Target, an MmcQ/YjbR family DNA-binding protein from Tessaracoccus: MPHAFDPHHPTLVRVRQLALALPGAAEKLVVGHPAFYTRKVFAYFGMSYKTGDTWTHNPVSVSVLLPDDERLALLEEARCFVPGYIGPAGFVGVLLDDATDWEEIGELLEESFRLTAGARLVAALDGRHRSS

Starting binder, an antibody Fv: VH: DVQLQESGPSLVKPSQTLSLTCSVTGDSDEDGFWSWIRKFPGNRLEYMGYVFGAGHTNYNPSLKSRISITRDTSKNQYYLDLNSVTTEDTATYYCANIDNFYWGQGTLVTVSA VL: DIVLTQSPATLSVTPGNSVSLSCRASQSVGTSLHWYQQKSHESPRLLIKYASTLASGIPSRFSGSGSGTDFTLSINSVETEDFGMYFCQQSFAPQLTFGGGTKLEIK

The site combined a nonpolar loop surface around Val30, Val31, Tyr85 and Ile86 with the charged Lys28 and a patch formed by Ser48, Trp55 and His57. Binder residues are marked HC (heavy chain) or LC (light chain) and numbered sequentially along each chain; unmarked residues are the target's. All structures and binding outcomes here were computational estimates, and none was measured. Each mutant was compared with its parent, the best design up to that point.

## Mutant 1: LC 93

LC Ala93, in CDR-L3, was changed to Pro. The alanine had packed on Trp55 and hydrogen-bonded through its backbone to Tyr85. Predicted affinity following this mutation turned out lower.

The proline touched both Trp55 and Tyr85, but the hydrogen bond disappeared, as did those from HC Tyr50 and HC Asp99 to the target backbone. Proline restricts backbone geometry, so it may have shifted the loop and disturbed the wider interface.

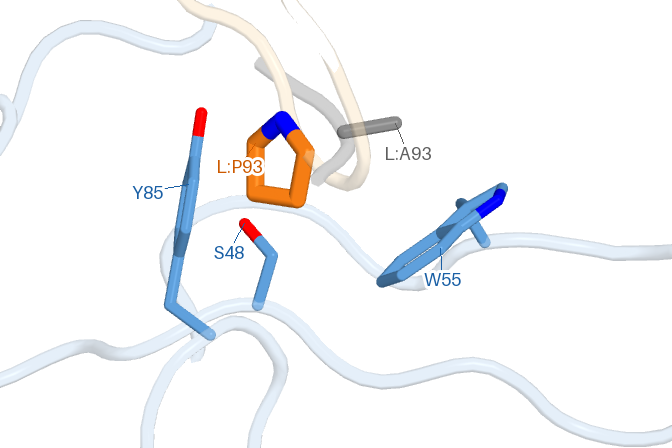
LC Ala93 to Pro beside Ser48, Trp55 and Tyr85, with the old side chain gray, the new one orange and the target's residues blue. Throughout, dashed lines are the polar contacts of just the one model drawn; some don't hold up in repeat predictions, and the text doesn't count them.

## Mutant 2: HC 31 and 98

HC Asp31 became Phe and HC Ile98 became Arg. The aspartate, in CDR-H1, had formed a salt bridge with Lys28 and packed on Val41, while the CDR-H3 isoleucine only grazed Tyr85. In comparison to the parent, this mutant showed a large loss of predicted affinity.

No reliable bound structure emerged. Phenylalanine cannot pair with a lysine's charge as aspartate does, though the arginine could also have contributed.

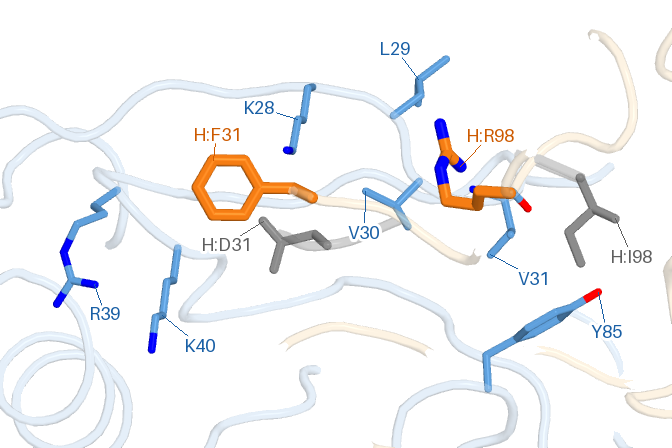
HC Asp31 to Phe and HC Ile98 to Arg, superimposed on the parent's pose near Lys28, Val30, Lys40 and Tyr85.

## Mutant 3: HC 31 and 52

HC Asp31, the partner of Lys28, was changed to Tyr, along with HC Phe52 to Leu. That CDR-H2 ring had rested on Ile86 and Ala89. The computed affinity trailed the parent's by a wide margin.

The binding mode was again uncertain. The mutant had given up both a charge and an aromatic surface, and their effects could not be separated.

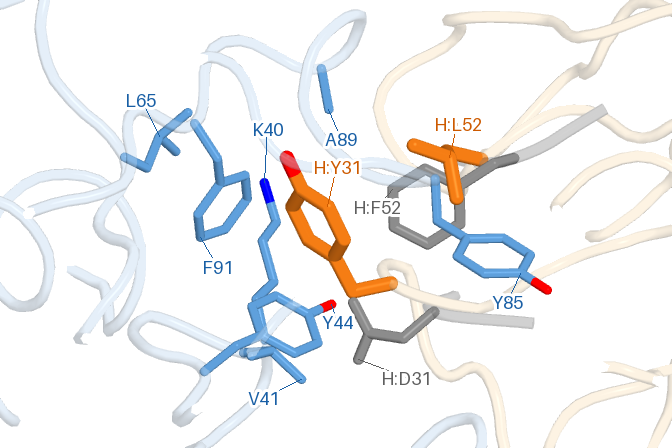
HC Asp31 to Tyr and HC Phe52 to Leu, with Lys40, Val41, Tyr85 and Ala89.

## Mutant 4: HC 31

HC Asp31 to Leu replaced the residue facing Lys28 and Val41 with a nonpolar one of similar shape. Predicted affinity turned out far lower.

This mutation alone left the complex without a dependable model. Since Phe, Tyr and Leu all lack the carboxylate, the simplest inference was that the position needed its negative charge beside Lys28.

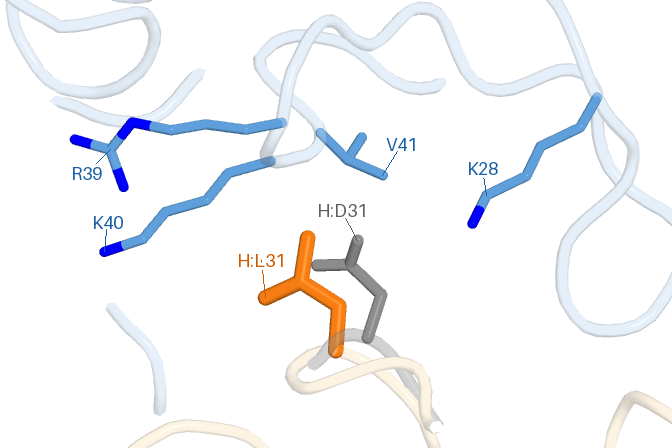
HC Asp31 to Leu among Lys28, Arg39, Lys40 and Val41.

## Mutant 5: LC 29 and 30

In CDR-L1, LC Val29 became Glu and LC Gly30 became Ala. Both had brushed His57, and the glycine also Pro2. Relative to the parent, the mutant showed essentially no change in predicted affinity.

The new methyl group packed on His57, the glutamate stayed marginal, and HC Tyr50 lost its hydrogen bond to Tyr85. Small gains and losses may have cancelled. The parent was retained.

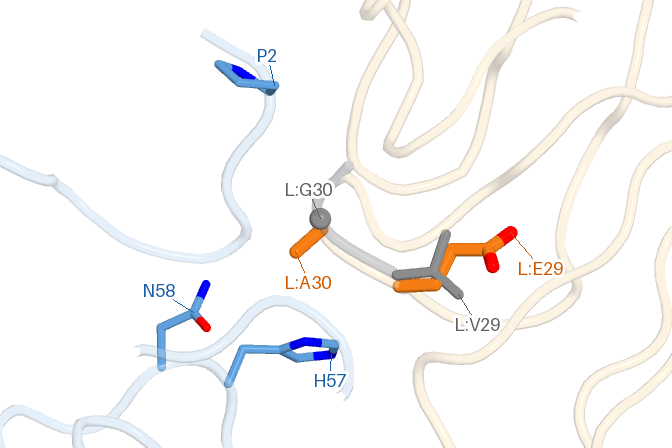
LC Val29 to Glu and LC Gly30 to Ala near Pro2, His57 and Asn58.

## Mutant 6: HC 33 and 99, LC 29

The mutations were HC Phe33 to Ile, HC Asp99 to Gly and LC Val29 to Pro. The phenylalanine had covered Val30, Val31 and Tyr85. The aspartate had touched both those valines and hydrogen-bonded to the Val31 backbone, while LC Val29 lay at the fringe by His57. The modelled affinity fell far short of the parent's.

The mutant could not be placed with confidence. Shrinking both side chains over the target's valines plausibly stripped a central patch, although the proline could not be ruled out.

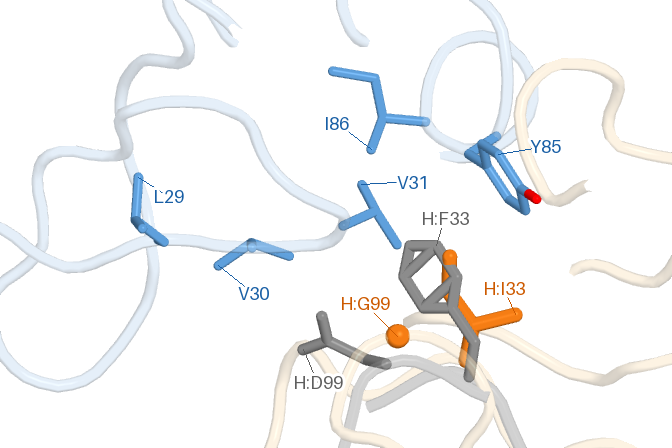
HC Phe33 to Ile and HC Asp99 to Gly, facing Val30, Val31, Tyr85 and Ile86.

## Mutant 7: LC 31

LC Thr31, which lightly touched His3 and Ala4, was changed to Ser. Predicted affinity turned out about the same.

The serine made no lasting contact, suggesting that this touch on the target's N-terminus had been worth little. The starting design remained the parent.

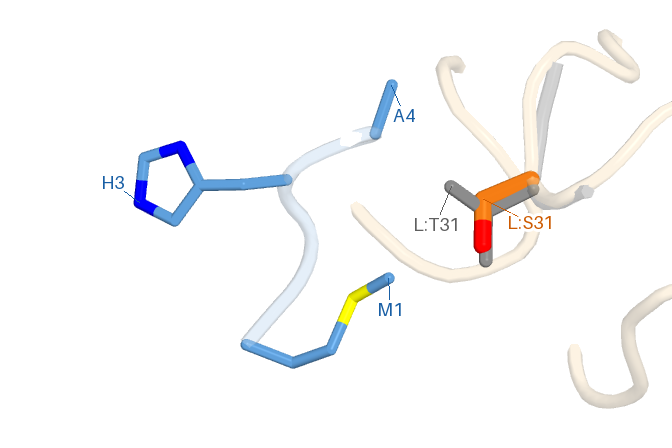
LC Thr31 to Ser beside Met1, His3 and Ala4.

## Mutant 8: LC 92

LC Phe92, which packed on Ser48, Trp55 and His57 from CDR-L3, was changed to Leu. Compared with the parent, the binder showed a large gain in predicted affinity.

Leucine kept those contacts and added a hydrogen bond from its backbone to Ser48. LC Gln27 now bonded to the backbone of Asp53 and Trp55, although LC Ala93 lost its bond to Tyr85. The smaller, more flexible side chain probably let the light chain settle closer. This mutant became the parent.

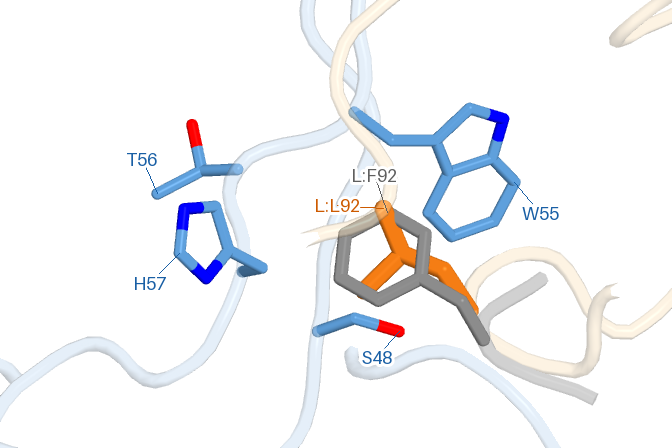
LC Phe92 to Leu against Ser48, Trp55, Thr56 and His57.

## Mutant 9: HC 54 and 99, LC 92

HC Ala54 became Glu, HC Asp99 became Asn, and LC Leu92 returned to Phe. In the parent, the alanine had no stable contact, the aspartate touched Val31, and the leucine occupied the Ser48 patch. The expected affinity trailed the parent's.

The glutamate formed a salt bridge with Lys40, and the asparagine packed on Val30 and bonded to the Val31 backbone. However, the bond from LC 92 to Ser48 vanished. Given mutant 8, the restored ring was the likeliest cause of the decline.

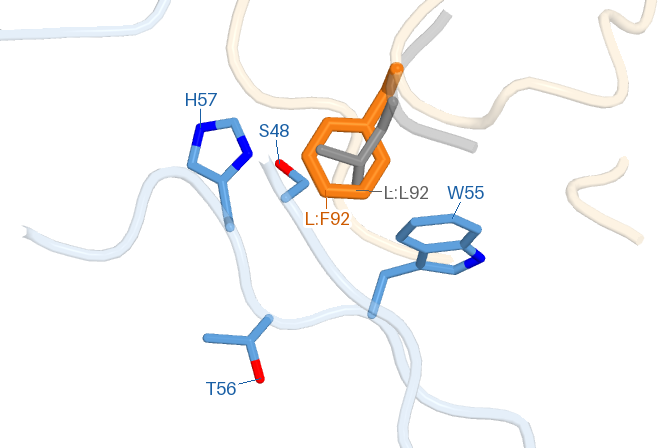
LC Leu92 to Phe with Ser48, Trp55, Thr56 and His57.

## Mutant 10: HC 98, LC 30 and 94

This mutant combined HC Ile98 to Thr, LC Gly30 to Ala and LC Pro94 to Leu. The first two positions had skimmed Tyr85 and His57 respectively, whereas the proline packed on Trp55, Gly84 and Tyr85. Predicted affinity turned out much lower.

No trustworthy pose was obtained. LC Ala30 had been tolerated in mutant 5, so suspicion fell on the other mutations, especially the loss of the well-packed proline.

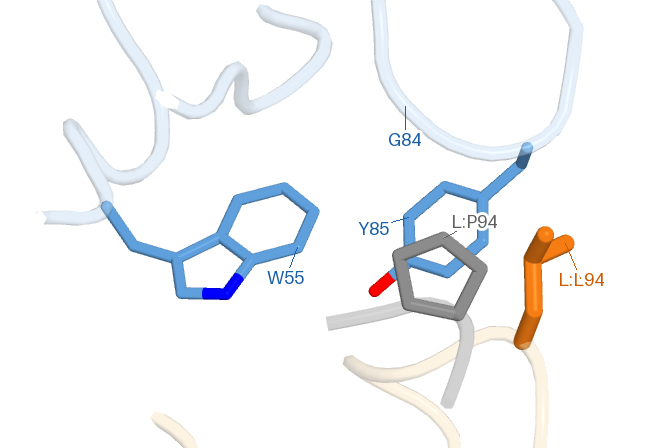
LC Pro94 to Leu near Trp55, Gly84 and Tyr85.

## Mutant 11: LC 31, 93 and 94

LC Thr31 became Val, LC Ala93 became Pro and LC Pro94 became Phe. In this parent the threonine packed on His3 and bonded to its backbone, the alanine touched Trp55, and the proline met Trp55, Gly84 and Tyr85. Against the parent, the mutant showed a loss of computed affinity.

LC Pro93 took over the old proline's contacts, LC Phe94 reached only Trp55, and LC Val31 lost touch with the target. Hydrogen bonds to Ser48, Trp55 and Tyr85 also went. Moving the proline may have reshaped CDR-L3, but no mutation was isolated.

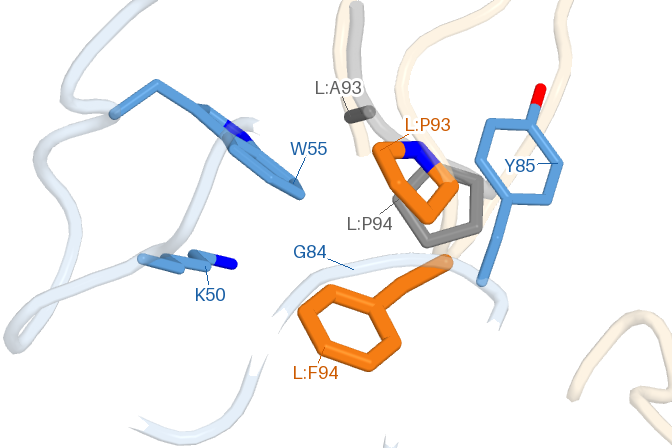
LC Ala93 to Pro and LC Pro94 to Phe, with Lys50, Trp55, Gly84 and Tyr85.

## Mutant 12: HC 53 and 56

In CDR-H2, HC Gly53 became Arg and HC His56 became Ala. The glycine had no consistent contact; the histidine packed on Pro88 and Ala89 and bonded to the Pro88 backbone. The predicted affinity exceeded the parent's.

The arginine lay against Lys40 and Phe91 and hydrogen-bonded to the Val41 backbone. The alanine kept the histidine's packing without its bond, and HC Phe33 gained contact with Ile86. Arginine's long reach and polar tip may have engaged unused surface, though the credit belonged to the pair. Both were carried forward.

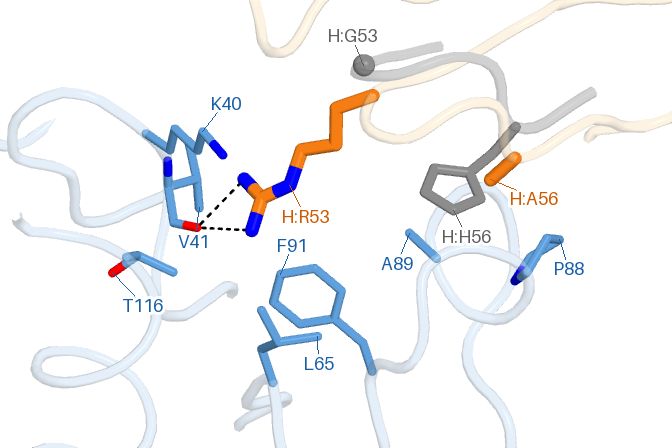
HC Gly53 to Arg and HC His56 to Ala, with Lys40, Val41, Pro88, Ala89 and Phe91.

## Mutant 13: LC 93

LC Ala93, now touching only Trp55, was changed to Pro in the new parent. Predicted affinity turned out lower.

The proline packed on Gly84 and Tyr85 instead, and LC Gln27 lost its bonds to Asp53 and Trp55. This time the alanine had no hydrogen bond to lose, which strengthened the inference that proline's constraint on the loop was the problem.

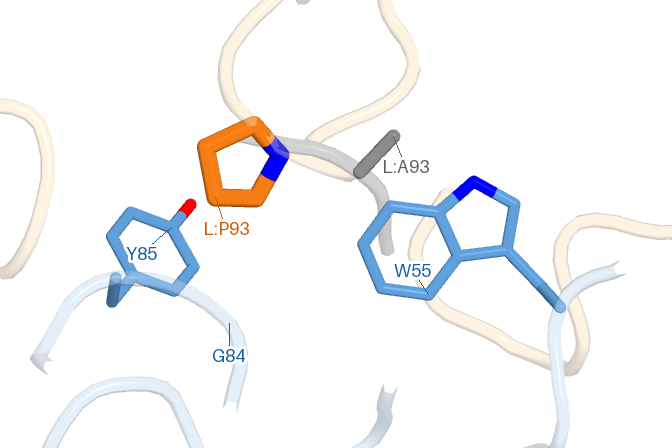
LC Ala93 to Pro near Trp55, Gly84 and Tyr85, with the parent superimposed on the mutant's pose.

## Mutant 14: HC 58 and 99, LC 32

The mutations were HC Asn58 to Leu, HC Asp99 to Asn and LC Ser32 to Phe. Only the aspartate had made a steady contact, with Val31. In comparison to the parent, the mutant showed a gain in modelled affinity.

LC Phe32 packed on Ala4, His33, His57 and Asn58. HC Asn99 touched Val30 and bonded to the Val31 backbone, while HC Leu58 stayed clear of the target. The ring plausibly filled vacant space, and a neutral amide may have suited the nonpolar valines, but neither was tested alone. All three mutations entered the parent.

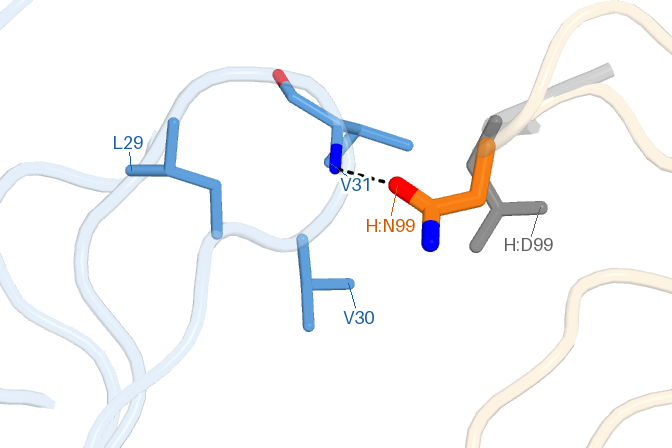
HC Asp99 to Asn beside Leu29, Val30 and Val31.

## Mutant 15: LC 94

LC Pro94, seated against Trp55, Gly84 and Tyr85, was changed to Phe. The predicted affinity trailed the parent's.

Despite its size, the phenylalanine only grazed Trp55 and Tyr85, and a new contact between HC Leu58 and Pro88 did not compensate. As mutants 10 and 11 had suggested, the compact proline seemed to fit better than larger hydrophobic residues.

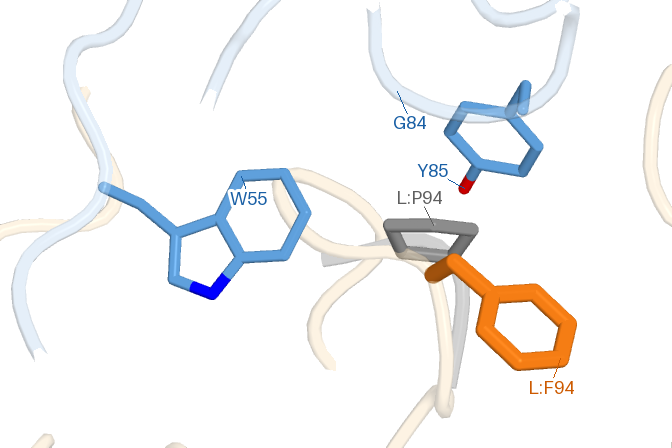
LC Pro94 to Phe with Trp55, Gly84 and Tyr85.

## The resulting design

Mutant 14 was the best overall, with a confidently modelled interface and a predicted affinity far above the starting design's. It carried HC Arg53, HC Ala56, HC Leu58, HC Asn99, LC Phe32 and LC Leu92.

Its sequence: VH: DVQLQESGPSLVKPSQTLSLTCSVTGDSDEDGFWSWIRKFPGNRLEYMGYVFRAGATLYNPSLKSRISITRDTSKNQYYLDLNSVTTEDTATYYCANINNFYWGQGTLVTVSA VL: DIVLTQSPATLSVTPGNSVSLSCRASQSVGTFLHWYQQKSHESPRLLIKYASTLASGIPSRFSGSGSGTDFTLSINSVETEDFGMYFCQQSLAPQLTFGGGTKLEIK

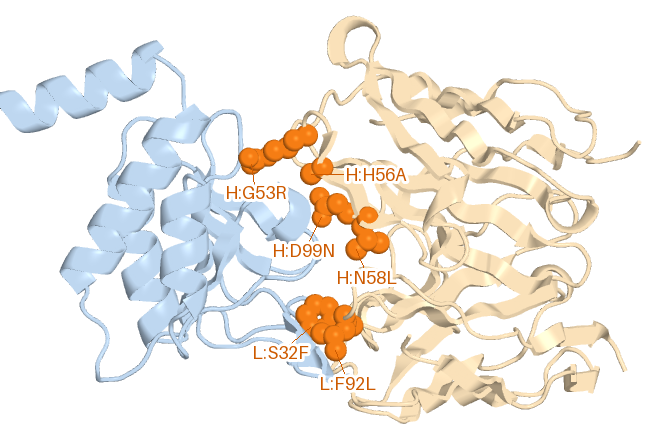
The whole final complex, with the target pale blue, the binder pale orange and the side chains that differ from the start as orange spheres.

## What the target wanted

The predictions favored an acidic HC 31 beside Lys28, leucine over phenylalanine at LC 92 against Ser48, Trp55 and His57, and alanine followed by proline at LC 93 and 94. The aromatic HC Phe33 and HC Phe52 covered the nonpolar surface from Val30 to Ala89, though neither was replaced alone.

As groups, the predictions also favored a long HC Arg53 reaching Val41 and Phe91 with a small HC Ala56, and an aromatic LC Phe32 near His33 with HC Asn99 and HC Leu58. They disfavored uncharged, bulky residues at HC 31, proline at LC 93 and large side chains at LC 94.